# Side-chain replacements in a nanobody designed against a plant phosphoserine phosphatase

The target was the metal-independent phosphoserine phosphatase (IPSP) of Arabidopsis thaliana: MGHEWIDAEREFKWSEDVKVESEVTEIVLVRHGETTWNAAGRIQGQIESDLNEVGLKQAVAIAERLGKEERPVAVYSSDLKRAKDTALMIAKTCFCPEVIEVPDLKERHVGSLQGLYWKEGAEKEPEAYSAFFSSQNDLEIPGGGESFDQLADRSMDALEQIAKKHKGERVIVVTHGGVLRAIYLRITQASSAGKLLNASVNVVHLRDQKWIIDSWSDVSHLSSVGFLQRGFDGDAKP

The starting binder was a nanobody of 126 residues: EVQLVESGGGVVQPGGSLRLSCAASGFDFSSYAMYWYRQAAGIERELIASILRGGTTIYVKSVKGRFTISRDNSENTMYLQMNSLRAEDTGLYYCAKEYFVVYDSTGKTVEKFDYWGQGTLVTVSS

Predicted complex (target, then binder):
């Protein structure tokens, strides 16, 4: 048994291809775990809402999955508590000593929609509701909200700055549905990012100045814990 | 060495205007997003305005429509034009190149990346 695989002793002949692995920066993007307002169908934007019991279990499940994968060199988070709490669980399990807070990774400010239930948005704030779902990318949401372009520009800028610091390395970034949608659409030029589920894993690569989606909206680690099927509503229909 | 120097603060009446400046040196200014933060007494610093490398500007609700962030890459200078000032705008204003808070795995703050200046004080009072 051991004698025969010695004949394939390509291990004696090291290859420069093995030493010169393509420099691929891997960024594992995570949507924070479920919050009380997610479960209620209530619009958060930049309003704080805590992880609920399911969200905490989801944070454990994703931390356990990522803890079994290649160890990341850093864990990044938005400055919103729901993302930071998810990131802290991941960092602990992955033996990363630190979580780095990045304010530009915070969720889209959605103006006067913040605090409303999704089902009442069209009635109570029709102009803001229309702006949120508009295909006009430079249209700011009434009530101090951000346009899609503002969100996407800061999301991509944050992603690129992180990648610049971690060439050829693997990092984890915990953020929000709107940010993930913006990143996806900017990388792919698609018309839809699909549903962006709580505690989903979304992997992007940067190689030779080119972003590539490796996998998207993976919830395979949540089979026993569960997740809200509706996901982030900013793209697909409510 | 990264240096950021804020100026332009002062005492102004409600409804008044001030223009803040942030002179930057020690790095390739045009390659970085720049930020204005403010800190009122007893409150953590809050991000109030951003200007990205491509010129996109982003504001928090409390200043949107009243404050205008801009940059001059040829002079390595960022500005904050503050109009219609209110008492709640009183605070210490900082420009920042990058701002990160680092937490250990238990959630305790262990380091802040301190790429900002000494701040410039804005006082809005009659």
């Amino acid at each position: 048994m051991g004698h025969e695989w010695i004949d394939a002793e390509r291990e004696f002949k090291w290859s420069e291809d093995v030493k010169v692995e393509s420099e691929v920066t891997e960024i594992v993007l995570v949507r924070h775990g479920e919050t009380t307002w997610n479960a209620a169908g209530r619009i958060q934007g930049q309003i704080e809402s805590d992880l609920n019991e399911v969200g905490l279990k989801q944070a454990v499940a994703i931390a356990e999955r990522l803890g079994k994968e290649e160890r990341p060199v850093a864990v990044y988070s938005s400055d919103l508590k729901r993302a930071k709490d998810t990131a802290l669980m991941i960092a602990k399990t992955c033996f990363c000593p630190e979580v780095i807070e990045v304010p530009d990774l915070k969720e889209r400010h959605v103006g006067s929609l913040q605090g409303l239930y999704w089902k009442e948005g069209a009635e109570k704030e029709p102009e803001a509701y229309s702006a949120f779902f508009s295909s006009q990318n430079d249209l700011e949401i009434p009530g101090g909200g951000e346009s899609f372009d503002q969100l996407a520009d800061r999301s991509m800028d944050a992603l690129e700055q992180i990648a610049k610091k971690h060439k050829g390395e693997r990092v984890i970034v915990v953020t929000h549905g709107g940010v993930l949608r913006a990143i996806y659409l900017r990388i792919t030029q698609a018309s839809s990012a699909g549903k962006l589920l709580n505690a989903s894993v979304n992997v992007v690569h940067l190689r030779d100045q080119k972003w590539i989606i490796d996998s998207w909206s993976d919830v395979s680690h949540l089979s026993s814990v569960g997740f809200l099927q509706r996901g982030f509503d900013g793209d697909a229909k409510p | 060495e990264v240096q950021l120097v804020e100026s332009g603060g002062g005492v102004v009446q409600p409804g008044g205007s001030l223009r803040l400046s942030c002179a930057a040196s020690g790095f390739d200014f045009s390659s970085y997003a720049m930020y204005w933060y403010r800190q009122a007494a007893g409150i953590e610093r809050e991000l109030i305005a951003s200007i990205l490398r491509g010129g996109t500007t982003i504001y928090v609700k409390s200043v949107k429509g009243r404050f205008t962030i801009s940059r001059d890459n040829s002079e390595n200078t960022m500005y904050l034009q503050m109009n219609s000032l209110r008492a709640e705008d009183t605070g210490l204003y900082y420009c920042a190149k990058e701002y990160f808070v680092v937490y250990d795995s238990t959630g305790k703050t262990v380091e802040k990346f301190d790429y900002w200046g000494q701040g410039t004080l804005v006082t809005v009072s009659s």

The site considered on the target comprised strand residues Tyr76, Ser77 and Val99 to Glu101, a helical stretch from Asp149 to Lys165, and neighbouring loop and helix residues. All structures and changes in binding described here were predicted by computation, and none was measured. Residues were numbered sequentially along each chain, without an antibody numbering scheme. Each round compared one replacement with the template, meaning the best design up to that point. The first template was the starting nanobody, which could not be placed on the target with confidence.

(1) Phe100→Val, in the binder's CDR3, weakened predicted binding. Neither version had a reliable position on the target, so no contacts could account for the effect of exchanging an aromatic ring for a small branched side chain. The starting design remained the template.

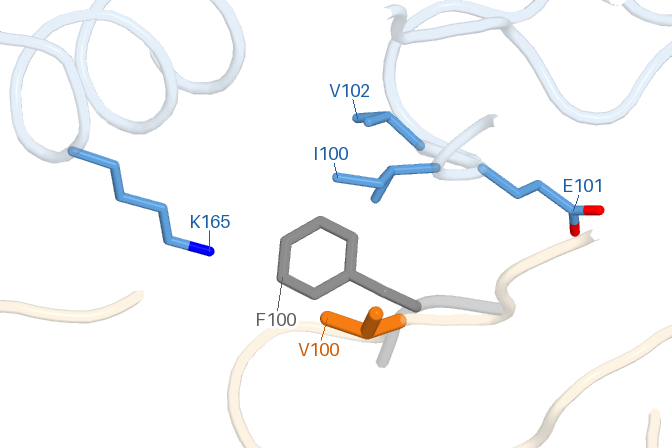
Binder Phe100→Val is shown with the old side chain in gray, the new one in orange, and target Ile100, Glu101, Val102 and Lys165 in blue. Only one of the repeated predictions is pictured each time, with dashes for its possible hydrogen bonds; the discussion ignores those that don't recur across predictions.

(2) Phe100→Trp gave what was likely a far better binder than the template. Whereas the phenylalanine design had been poorly placed, the tryptophan lay against target Tyr76, Ile100, Val102, Gln161 and Lys165. Its larger indole ring plausibly spanned the gap between strands and helix, covering hydrophobic side chains on one side and the aliphatic stems of polar residues on the other. Trp100 was carried forward.

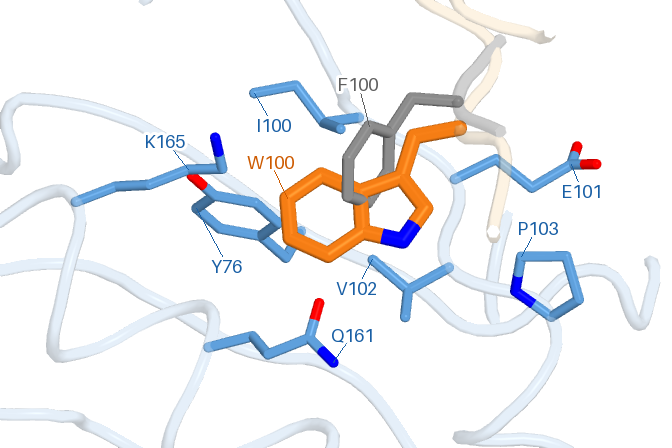
Binder Phe100→Trp is shown with target Tyr76, Ile100, Val102, Gln161 and Lys165.

(3) When introduced into CDR3, Val101→Met greatly impaired modelled binding. Valine had rested against target Glu101 and shared a main-chain hydrogen bond with it, but the methionine variant yielded no dependable complex. Methionine could in principle have made the same backbone bond, so the contacts left the loss unexplained. The template was unchanged.

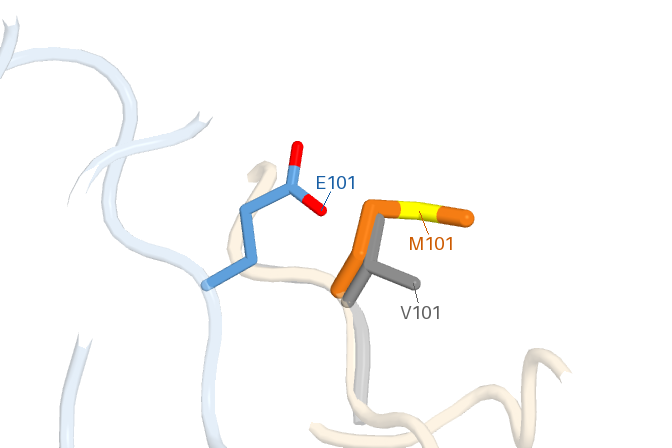
Binder Val101→Met is shown beside target Glu101.

(4) With Trp100→Met in the binder, predicted binding deteriorated sharply relative to the template. The indole had touched both the strand around target Ile100 and the helix at Gln161 and Lys165, and without it the nanobody's placement became uncertain. Methionine is hydrophobic but narrow and flexible, which suggested that nonpolar character alone was insufficient here. Tryptophan was retained.

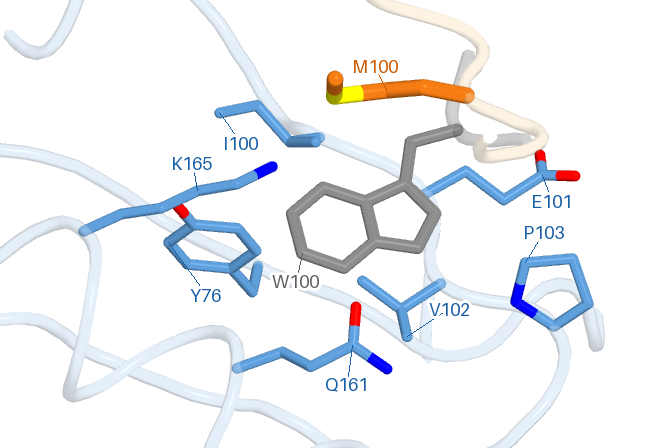
Binder Trp100→Met is shown among target Tyr76, Ile100, Val102, Gln161 and Lys165.

(5) The computed effect of binder Trp100→Ser on binding was strongly negative. Again no trustworthy arrangement emerged. A small polar serine presumably could not cover target Tyr76, Ile100 and Val102 as tryptophan had, in keeping with the poor results for the other smaller residues at this position. The replacement was discarded.

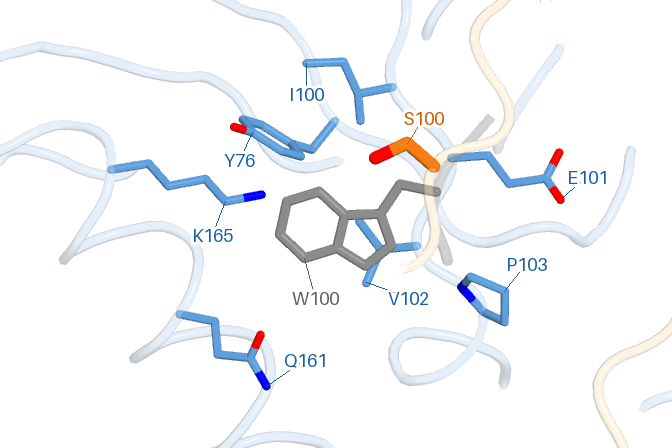
Binder Trp100→Ser is shown with target Tyr76, Ile100, Val102, Gln161 and Lys165.

(6) For Val101→Lys in CDR3, predicted binding to the target was higher. Lysine kept valine's backbone hydrogen bond and packing with target Glu101, and despite their opposite charges no salt bridge appeared. The differences lay elsewhere. Binder Glu98 paired with target Lys165, and binder Tyr103 exchanged a hydrogen bond to target Glu101 for bonds to Ser77 and the Lys84 backbone. Binder Arg53 lost its packing against target Asp157, and binder Ser105 its main-chain bond to target Pro97. The gain may have come from this resettling of the interface. Lys101 entered the template.

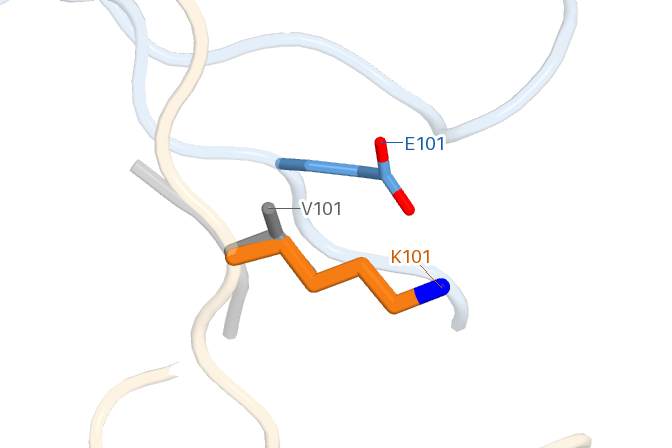
Binder Val101→Lys is shown beside target Glu101.

(7) Thr57→Ser, in the binder's CDR2, was predicted to weaken binding greatly. Both residues only grazed target Gln150, but the variant lost the contact of binder Trp100 with target Tyr76 and the bond from binder Tyr103 to the target Lys84 backbone. Threonine's branched side chain may have supported the shape of the loop, although the local contacts did not explain so large an effect. Threonine stayed.

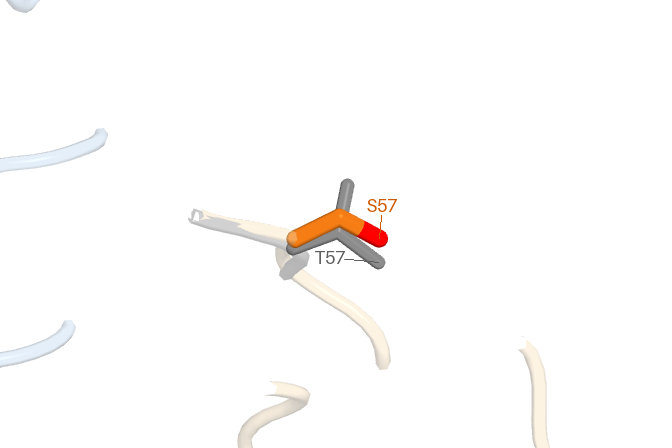
Binder Thr57→Ser is shown with no target residue near enough to be drawn.

(8) Ser31→Asp in CDR1 produced a likely better binder than the template. Serine had made only glancing contact with target Gln161 and Lys164, whereas aspartate formed a salt bridge with Lys164 and a hydrogen bond, involving the backbone, with Gln161. The carboxylate probably helped by complementing the positive charge at this end of the target helix. Asp31 was adopted.

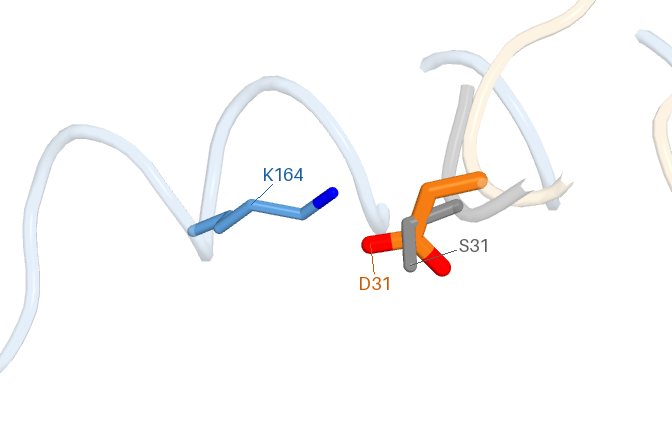
Binder Ser31→Asp is shown with target Lys164.

(9) Introducing Leu52→Trp into CDR2 severely impaired predicted binding. Leucine had sat against target Asp153 and Arg154, while the tryptophan variant could not be positioned reliably. The fused rings may have been too bulky for the space beside the helix, though there was no dependable structure to confirm this. The template kept leucine.

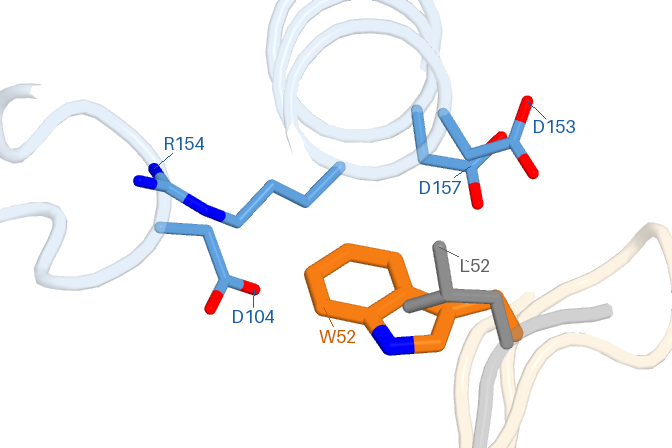
Binder Leu52→Trp is shown with target Asp104, Asp153, Arg154 and Asp157.

(10) After Ile58→Ser, also in CDR2, modelled binding deteriorated greatly relative to the template. Isoleucine had leaned on target Gln150 and Arg154, and with serine the complex was no longer well defined. Both target residues carry methylene groups below their polar tips, which a nonpolar side chain probably covered better than a short hydroxyl-bearing one. Isoleucine was retained.

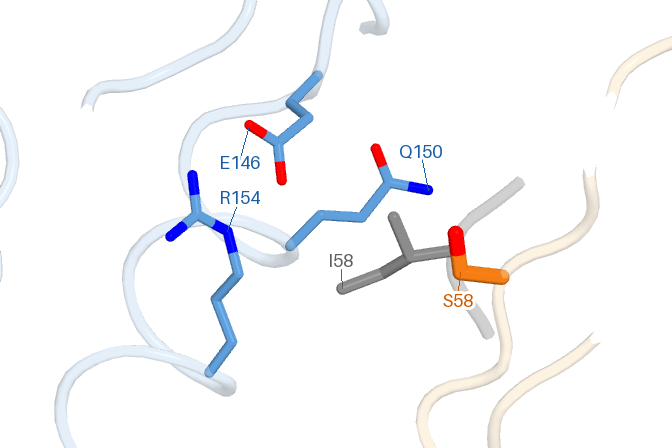
Binder Ile58→Ser is shown with target Glu146, Gln150 and Arg154.

(11) The predicted effect of binder Leu52→Phe on binding was positive. Phenylalanine preserved leucine's contacts with target Asp153 and Arg154 and also reached Asp104 and Asp157. In addition, binder Ala33 came against target Asp157, and hydrogen bonds involving the backbone joined binder Arg53 to target Asp157 and binder Asp31 to target Lys164. A single flat ring thus appeared to fill a space that leucine underfilled and tryptophan exceeded. Phe52 was carried forward.

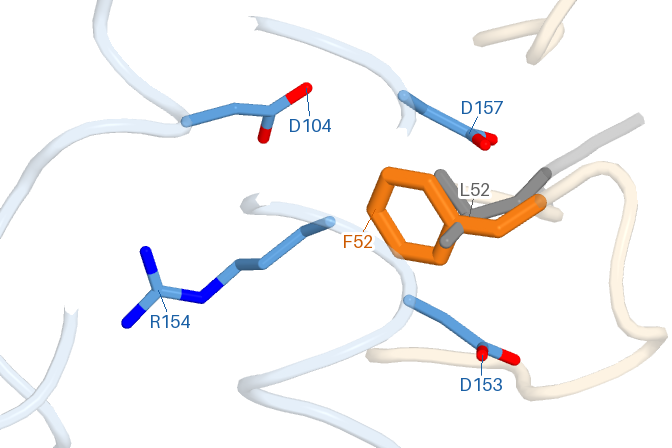
Binder Leu52→Phe is shown among target Asp104, Asp153, Arg154 and Asp157.

(12) For Trp100→Arg in CDR3, computed binding to the target was lower. In this template tryptophan touched target Tyr76, Ile100, Val102, Gln161, Ile162 and Lys165. Arginine kept only Ile100 and Lys165, and brought its positive charge close to that lysine. Elsewhere some hydrogen bonds formed, including one between binder Thr56 and target Asp153, while others broke, including that between binder Tyr103 and target Ser77. Reduced packing and charge repulsion were the likely costs, and tryptophan remained.

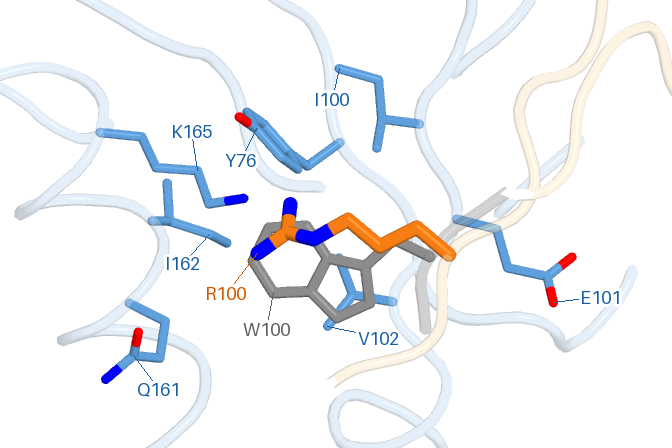
Binder Trp100→Arg is shown with target Tyr76, Ile100, Val102, Gln161, Ile162 and Lys165.

(13) Lys101→Phe in CDR3 had no appreciable effect on predicted binding. The main-chain bond to target Glu101, lysine's only contact in this template, persisted, and the ring added packing against target Glu101 and Pro103. Binder Asp114 also gained a salt bridge to target Lys165, and binder Thr56 a hydrogen bond to target Asp153, without net benefit. A positive charge therefore seemed dispensable at this position, but the template kept lysine.

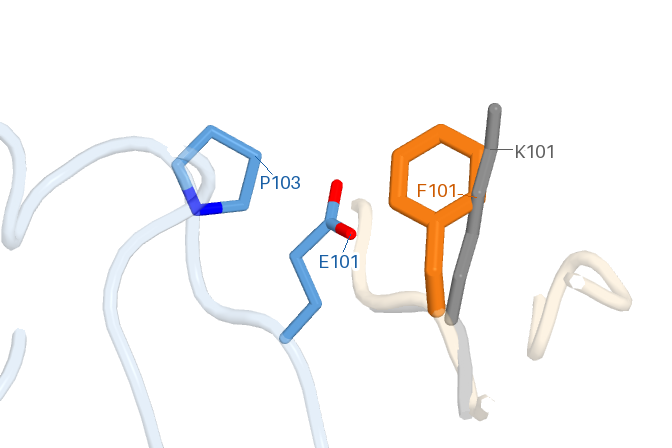
Binder Lys101→Phe is shown beside target Glu101 and Pro103.

(14) Val102→Lys in CDR3 left the binder likely on par with the template. Valine had touched target Glu98; lysine did so too, formed a salt bridge with it and extended to target Ile100. Among other changes, binder Lys101 paired with target Glu101, while binder Asp31 lost its backbone-mediated bond to target Lys164. The new ion pairs may have only repaid the cost of desolvating and ordering flexible charged side chains. Valine was kept.

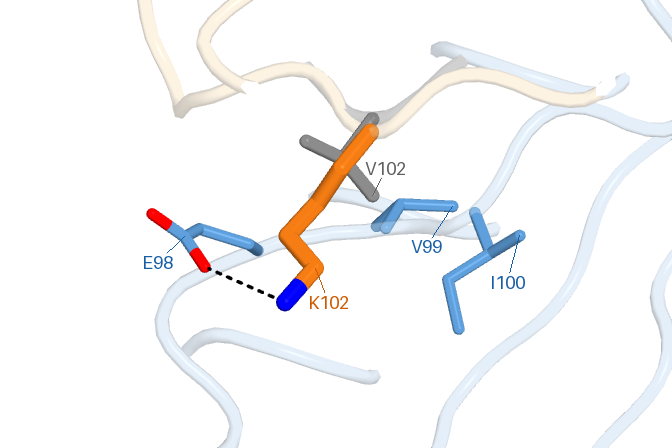
Binder Val102→Lys is shown with target Glu98, Val99 and Ile100.

The best design overall was the template established in round 11, which carried Ser31→Asp + Leu52→Phe + Phe100→Trp + Val101→Lys. It had a confidently modelled interface and was predicted to bind far better than the starting nanobody.

Its sequence was: EVQLVESGGGVVQPGGSLRLSCAASGFDFSDYAMYWYRQAAGIERELIASIFRGGTTIYVKSVKGRFTISRDNSENTMYLQMNSLRAEDTGLYYCAKEYWKVYDSTGKTVEKFDYWGQGTLVTVSS

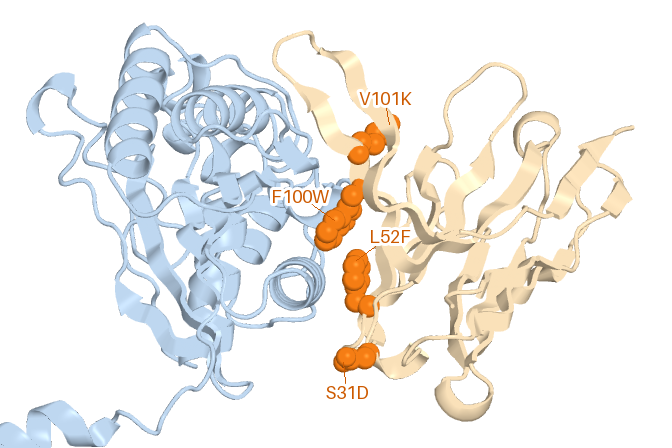
The whole final complex is shown with the target in pale blue, the binder in pale orange, and the side chains that differ from the start as orange spheres.

Taken together, the predictions favored a binder that engaged the target's strand and helix at once. Tryptophan at binder position 100 linked the two, and every alternative examined there fared worse. Beside it, binder residues 101 and 103 bonded through their main chains to target Glu101 and Val99. Position 101 accepted lysine or phenylalanine about equally, although valine was poorer and methionine much poorer, and position 102 accepted valine or lysine.

Along the helix, the models favored phenylalanine at binder position 52, an acidic residue at 31 facing target Lys164, and retention of the branched Thr57 and Ile58. They disfavored smaller or positively charged side chains at 100, tryptophan at 52, and serine at 57 or 58. Added contacts did not always improve predicted binding, which appeared to depend more on matching the size and chemistry of each side chain to its place on the target.